Edits to an antibody Fv against a Weissella XRE family transcriptional regulator

The target was an XRE family transcriptional regulator from Weissella, possibly a single domain of it: MTELEIAAKKTKEKFDIARIKSGLGYKDVAAMLNVKPQQFSRALTGTQPRGIQIQKAAARIYNIEI

The starting Fv, numbered sequentially along each chain, was: VH: EVQLVQSGGGLVQPGRSLRLSCTASGFTSSYNLMSWVRQAPGKGLEWVGFILNIRGRVTTEYAASVKGRFTISRDDSKSIAYLQMNSLKTEDTAVYYCTRFDGFILYWGQGTLVTVSS VL: DVVMTQSPLSLPVTPGEPASISCRSSQSLSEFLVSNNVDWYLQKPGQSPQLLIYLTDDRASGVPDRFSGSGSGTDFTLKISRVEAEDVGVYYCMQIPKIGVLTFGPGTKVDIK

Folding the sequences together gives this model.
Amino acid sequence: MTELEIAAKKTKEKFDIARIKSGLGYKDVAAMLNVKPQQFSRALTGTQPRGIQIQKAAARIYNIEI
Amino acid sequence: EVQLVQSGGGLVQPGRSLRLSCTASGFTSSYNLMSWVRQAPGKGLEWVGFILNIRGRVTTEYAASVKGRFTISRDDSKSIAYLQMNSLKTEDTAVYYCTRFDGFILYWGQGTLVTVSS
Amino acid sequence: DVVMTQSPLSLPVTPGEPASISCRSSQSLSEFLVSNNVDWYLQKPGQSPQLLIYLTDDRASGVPDRFSGSGSGTDFTLKISRVEAEDVGVYYCMQIPKIGVLTFGPGTKVDIK
Repeated sequence: MTELEIAAKKTKEKFDIARIKSGLGYKDVAAMLNVKPQQFSRALTGTQPRGIQIQKAAARIYNIEI
Repeated sequence: EVQLVQSGGGLVQPGRSLRLSCTASGFTSSYNLMSWVRQAPGKGLEWVGFILNIRGRVTTEYAASVKGRFTISRDDSKSIAYLQMNSLKTEDTAVYYCTRFDGFILYWGQGTLVTVSS
Repeated sequence: DVVMTQSPLSLPVTPGEPASISCRSSQSLSEFLVSNNVDWYLQKPGQSPQLLIYLTDDRASGVPDRFSGSGSGTDFTLKISRVEAEDVGVYYCMQIPKIGVLTFGPGTKVDIK
């Protein structure tokens, strides 16, 4: 795996853990952000500016550090 | 267009009650997070409390300074949130703002002045 | 509880010069985790707070590029590259330590010298 792939996987794992611990599902967070479920799912491992904004917003909702 | 329009407010004596209203429009999400923030004259911004509805599950929380005296409620059919303020004290004198968080940014109403004075 | 501080609390400025405002979140022993993002607001005299920066470094729509935000962890900064007379007011940093809960700094009053 590349460094980029490793970092994206670690970020996704943090979100997966937060989802389980909080009980607040990805569908619920996507709806709070007014983001389509597929766009949200792709954003959790994305590197584009919009994906990074979604990651920061989701991290704030889950109260985690990424 | 997203808009928060506030009503209510005014001058009341200590110990009395007052209800503030906040009407939301232009929001499309089924999840609704409304918070109240106040600002005493010449002072900073102070969070008062929130109401959150996620698919029918309603959660509220309050700042310690108002807990037990203030109640946040909502009527989703009218897109209105309410702040019921009971047992008002002079230290509750402030401009009250309703806010709504969309996950990225916080939208603010225009503010409503509440004055608690003898 | 999360406590936010700002430095300085009063900032006299000369138009055309840079300005910098610091915001620090303390670590409370309460149940809240410290958020790694801060939003910045300007409250001009007689007005409601207006958003400048959200999520630490994202400029809100219509906000001039002379405003920039940075920071991580517990330390955050708002910079104004060249202050203009219209920038007068009180600047607040804000953190969301838990969804629904808003924590504000005490404010930095920016005035023309």

Every structure and binding effect described here is a computational prediction, not a measurement.

The first design changed VH Asp102 to Gln, VL Asn36 to His and VL Asp58 to Asn, and predicted binding stayed about level. VL His36 gave up packing on the target's Glu65, while VL Asn58 lost a salt bridge to target Lys56 but hydrogen-bonded to Gln53. VH position 102 only grazed the target either way. Several contacts elsewhere also disappeared, so the even result is hard to explain. The starting Fv remained the current lead.

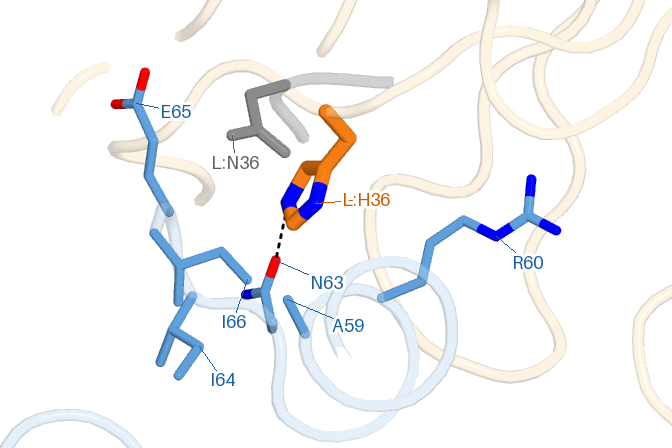
VL Asn36 to His near target Asn63, Ile64 and Glu65, with the old side chain gray, the new one orange and target residues blue. Dashes in these pictures mark polar contacts in a single prediction; the description keeps to bonds found in a majority of the models.

VH Asp102 to Tyr with VL Asp39 to Thr gave a large predicted loss. No reliable pose emerged. VL Asp39, in CDR-L1, had formed a salt bridge with the target's Arg60, which a neutral threonine cannot do. That is a plausible cause, though the bulky tyrosine may have contributed.

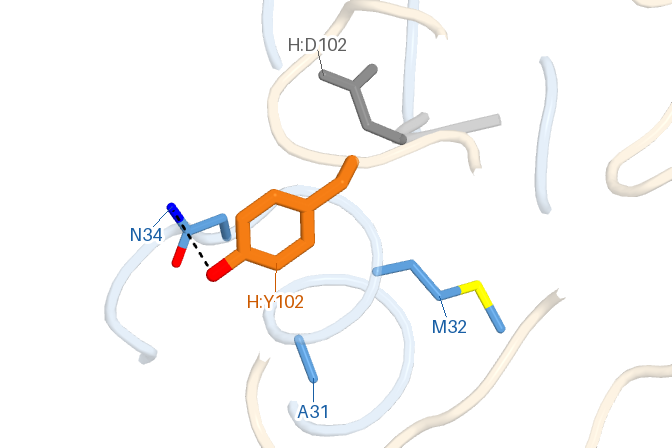
VH Asp102 to Tyr beside target Ala31, Met32 and Asn34.

VL Tyr54 to Asn and VL Leu55 to Tyr made a much poorer predicted binder. The shorter side chain at framework position 54 lost the hydrogen bond to target Gln53. VL Tyr55 still lay against target Lys56 and Arg60, but without the leucine's packing on Ala57 or its backbone hydrogen bond to Lys56. The pose shifted and VL Asp57 lost its salt bridge, suggesting that the original pair helped seat the Fv on this helix.

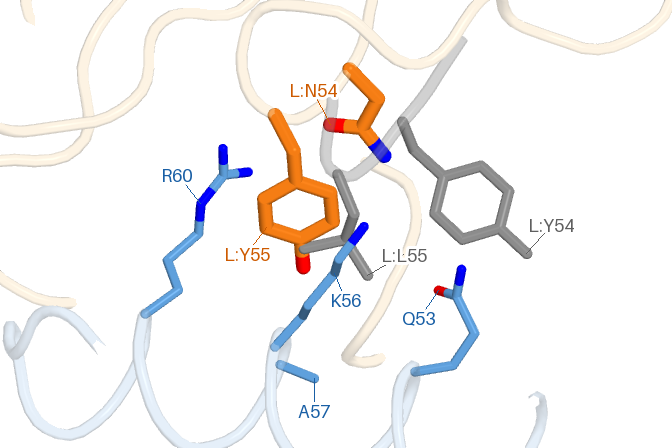
VL Tyr54 to Asn and Leu55 to Tyr, with target Gln53, Lys56, Ala57 and Arg60.

With VL Leu29 to Ser and VL Phe32 to Lys, the modelled interaction got stronger. Neither CDR-L1 position touched the target consistently before or after, so contacts do not explain the gain. Replacing hydrophobic side chains with polar ones may have suited the loop itself. This became the current lead.

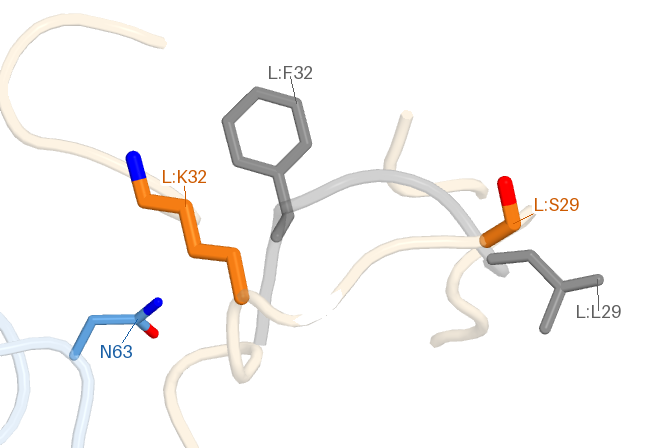
VL Leu29 to Ser and Phe32 to Lys, with target Asn63.

Combining VH Phe104 to Tyr, VL Asp39 to Glu and VL Ile99 to Lys was expected to hurt. The tyrosine, in CDR-H3, hydrogen-bonded to the backbone of target Leu33 but lost the packing on Ile54 and the backbone hydrogen bond to Arg60. VL Glu39 kept the salt bridge to target Arg60, and position 99 stayed marginal. VL Leu55 and Asp58 also lost contacts, so preserving the charge at 39 was not enough in this combination.

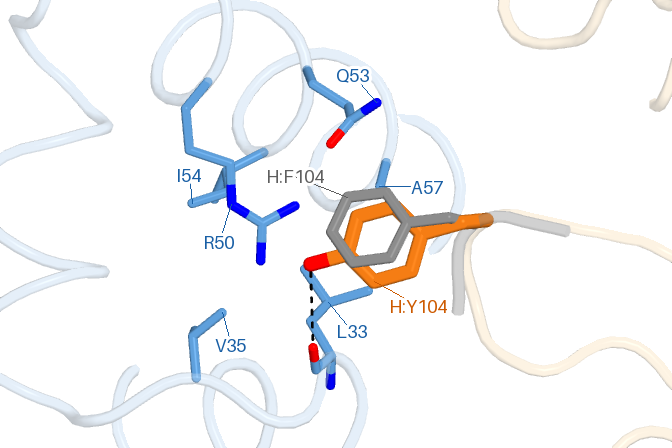
VH Phe104 to Tyr among target Leu33, Arg50, Gln53, Ile54 and Ala57.

VH Arg55 to Tyr and VH Asp102 to Ile were together predicted to be harmful. The CDR-H2 arginine had formed a salt bridge with target Asp28, whereas the uncharged tyrosine merely rested against it. VH Ile102 made little contact, and VH Thr28 and Phe104 lost hydrogen bonds. The missing charge pair probably accounted for part of the loss.

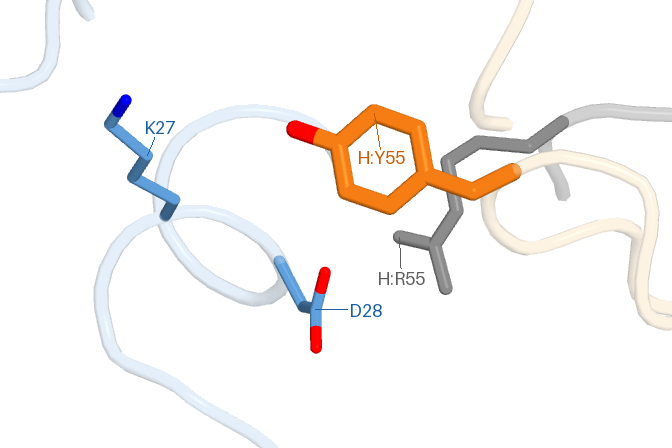
VH Arg55 to Tyr beside target Lys27 and Asp28.

The modelled interaction got much weaker with VH Phe101 to Leu, VH Phe104 to Tyr and VL Asn36 to Gly. VH Leu101 no longer packed on target Arg60, nor VL Gly36 on Glu65. VH Tyr104 hydrogen-bonded to target Arg50 but again left Ile54. An aromatic ring can lie along an arginine side chain, and the new hydrogen bonds from CDR-H3 apparently did not make up for the lost packing.

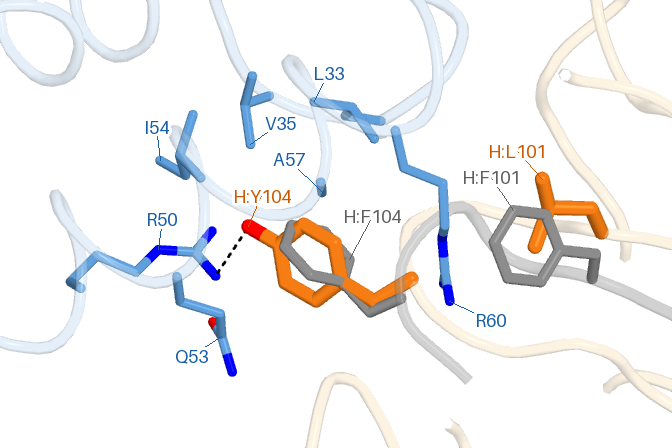
VH Phe101 to Leu and Phe104 to Tyr, with target Leu33, Arg50, Ile54 and Arg60.

VL Leu33 to Lys with VL Asn37 to Leu produced a better predicted binder. Position 33, which had no stable contact in the current lead, now formed a salt bridge with target Glu65. VL Leu37 extended the asparagine's packing on target Lys56 to Arg60, although VL Leu55 lost some of its own. Both basic residues have long aliphatic stems that could suit a leucine. Either edit may have supplied the gain, and both were carried forward.

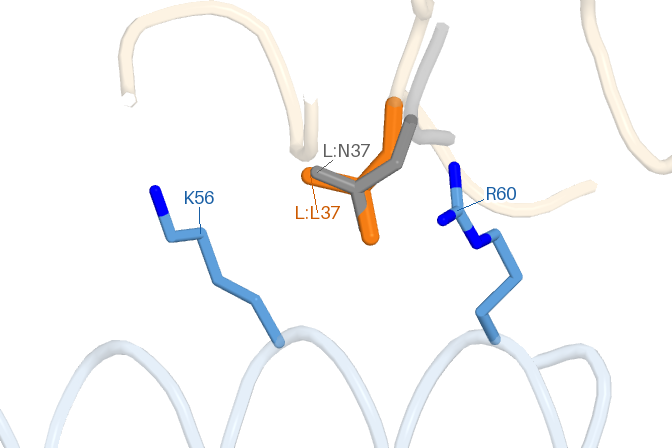
VL Asn37 to Leu against target Lys56 and Arg60.

A design with VL Leu37 to Gln, VL Asp39 to Gln and VL Ile96 to Tyr was a far poorer predicted binder. It could not be placed on the target with confidence. All three original residues had contacted target Arg60, so the edits probably disturbed its charge partner and nonpolar surroundings at once.

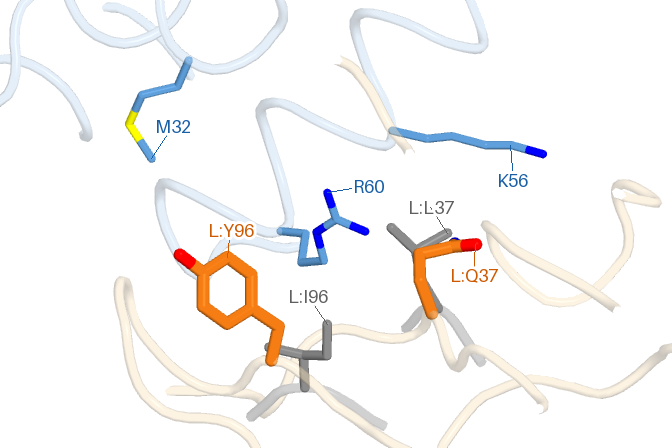
VL Leu37 to Gln and Ile96 to Tyr, with target Met32, Lys56 and Arg60.

VL Lys33 to Asp and VL Asp57 to Trp were predicted to be harmless, and the current lead stood. VL Asp33 exchanged the salt bridge to target Glu65 for a backbone hydrogen bond to Asn63. VL Trp57 packed on target Lys56 in place of a salt bridge, and VL Asp58 lost its bridge too. These charge pairs therefore looked replaceable, perhaps because the new packing compensated.

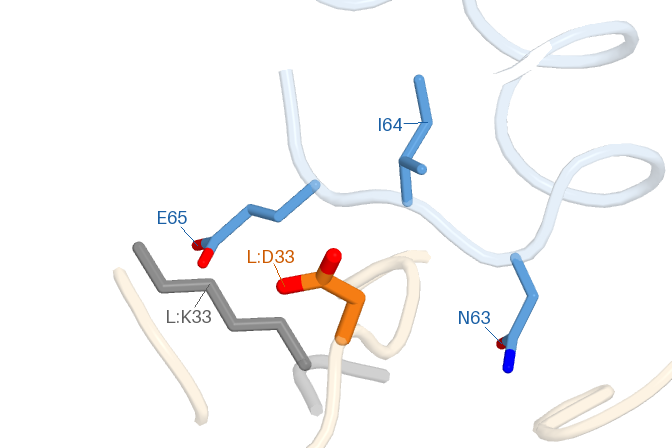
VL Lys33 to Asp near target Asn63, Ile64 and Glu65.

In CDR-L3, VL Ile96 to Met, Pro97 to Val and Ile99 to Leu brought a predicted gain. Their contacts were unchanged: packing on target Arg60, a backbone hydrogen bond to Asn63 and packing on Ile61, respectively. VL Leu55 regained target Ala57. A closer fit of similarly nonpolar side chains is a possible reason, but no edit was tested alone. This design became the current lead.

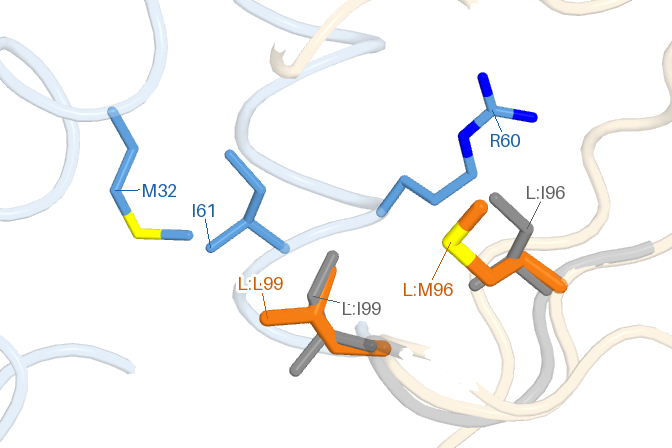
VL Ile96 to Met and Ile99 to Leu, with target Met32, Arg60 and Ile61.

VH Tyr31 to Val with VH Gly103 to Leu weakened the modelled interaction. The CDR-H1 tyrosine had hydrogen-bonded to target Asp28 and packed on Ala31 and Met32, while valine reached only Met32. VH Leu103 added a backbone hydrogen bond to target Met32 and packing on Asn34. Those additions may not have repaid the loss of the ring and hydroxyl, or the glycine's flexibility may have mattered.

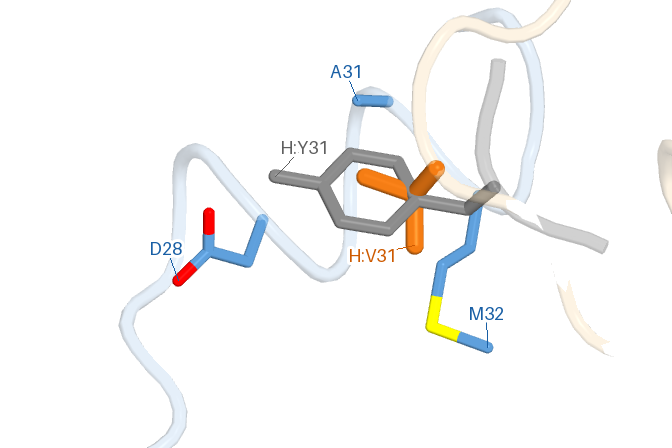
VH Tyr31 to Val beside target Asp28, Ala31 and Met32.

VH Thr28 to Gln, VH Phe104 to Ile and VL Asp39 to Tyr were predicted to be very harmful. The model found no dependable pose. The edits put at risk a hydrogen bond to target Asn34, the ring's broad packing and the salt bridge to Arg60. Their shares cannot be separated, but removing VL Asp39 again coincided with a large loss.

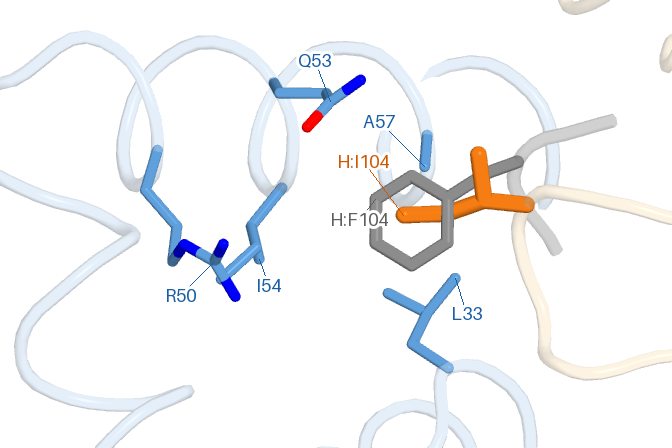
VH Phe104 to Ile among target Leu33, Arg50, Gln53, Ile54 and Ala57.

Predicted binding hardly moved with VH Phe104 to Arg and VL Leu99 to Met, so neither was kept. The arginine lost much of the ring's packing but stayed against target Leu33, hydrogen-bonded to its backbone and to Gln53, and kept the backbone bond to Arg60. VL Met99 reached target Met32 as well as Ile61. An aromatic ring at VH 104 thus seemed dispensable, at least in this pairing.

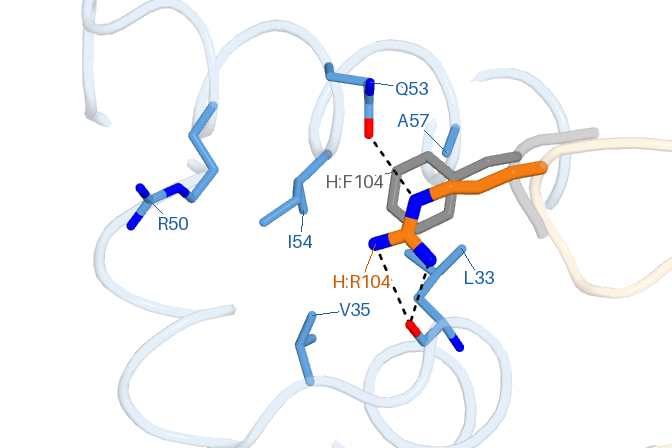
VH Phe104 to Arg among target Leu33, Arg50, Gln53, Ile54 and Ala57.

A large predicted loss followed VL Val34 to Trp, VL Asp39 to Gly and VL Lys98 to Glu. The pose was too uncertain to assign contacts. VL Val34 and Lys98 had only brushed the target around Asn63, making the removal of the Arg60 salt bridge the likeliest cause, though the added bulk or reversed charge could also have mattered.

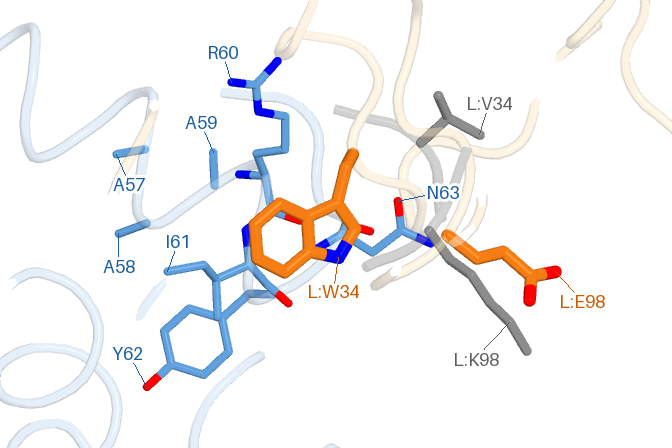
VL Val34 to Trp and Lys98 to Glu, laid onto the earlier design's pose, with target Arg60, Ile61 and Asn63.

VH Arg55 to Asn with VL Asp39 to Trp was expected to hurt badly. VH Asn55 scarcely reached target Asp28, and VL Trp39 made no lasting contact, so both salt bridges were gone. VH Phe104 lost its backbone hydrogen bond to target Arg60, and although VL Met96 gained one, it presumably could not replace the charge pairs.

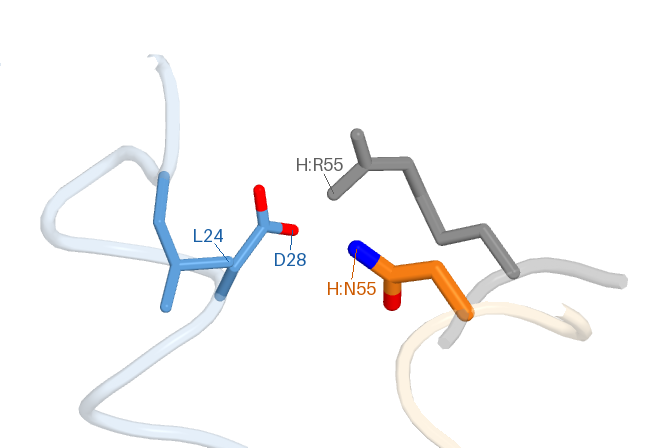
VH Arg55 to Asn near target Leu24 and Asp28.

VH Ser29 to Phe and VL Asn36 to Ser were predicted to be roughly neutral and were not adopted. The phenylalanine lost the serine's hydrogen bond to the backbone of target Ala31. VL Ser36 no longer packed on target Glu65 but kept a hydrogen bond to it and added another through the backbone. The effects may have been small or may have cancelled.

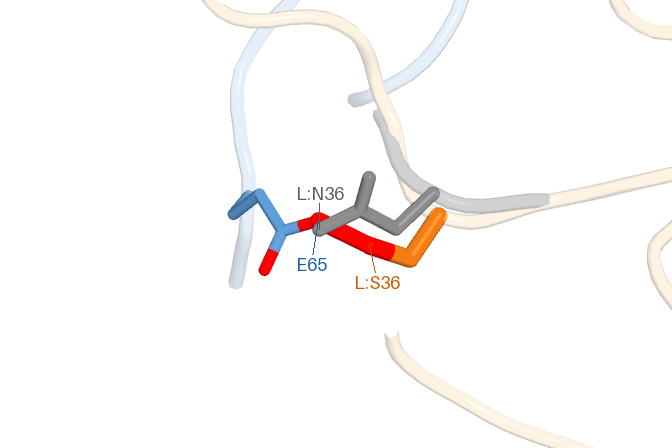
VL Asn36 to Ser beside target Glu65.

The best design overall carried VL Leu29 to Ser, Phe32 to Lys, Leu33 to Lys, Asn37 to Leu, Ile96 to Met, Pro97 to Val and Ile99 to Leu, with VH unchanged. It was a far better predicted binder than the start, with a confidently modelled interface: VH: EVQLVQSGGGLVQPGRSLRLSCTASGFTSSYNLMSWVRQAPGKGLEWVGFILNIRGRVTTEYAASVKGRFTISRDDSKSIAYLQMNSLKTEDTAVYYCTRFDGFILYWGQGTLVTVSS VL: DVVMTQSPLSLPVTPGEPASISCRSSQSSSEKKVSNLVDWYLQKPGQSPQLLIYLTDDRASGVPDRFSGSGSGTDFTLKISRVEAEDVGVYYCMQMVKLGVLTFGPGTKVDIK

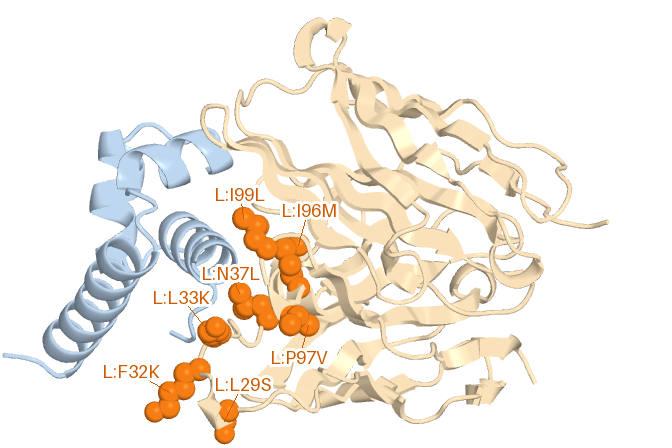
The final complex, with the target pale blue, the binder pale orange and side chains that differ from the start as orange spheres.

The predictions favor, above all, an acidic partner for target Arg60 at VL 39, preferably Asp. Every design with a neutral residue there suffered a large predicted loss, and the one with Glu a more moderate loss, though all carried other edits. They also favor nonpolar packing on target Arg60 from VH Phe101 and VL Met96, on Ile61 from Leu or Met at VL 99, and on Lys56 from VL Leu37 and Leu55, with VL Tyr54 hydrogen-bonding to Gln53. Target Asp28 appears to want the positive charge of VH Arg55 and the hydroxyl of VH Tyr31. At VH 104, Phe covered target Leu33 and the helix from Arg50 to Ala57; Arg was tolerated, while Tyr and Ile appeared only in poorer predicted binders.

Polar residues at VL 29 and 32 were favored as a pair despite making no steady contact. The salt bridges to target Lys56 and Glu65 looked negotiable, and in the final model VL Lys33 made only a backbone hydrogen bond to Asn63. The changes to avoid, on these predictions, are neutralizing VL Asp39 or VH Arg55 and shrinking the aromatic residues at VH 31, VH 101 and VL 54.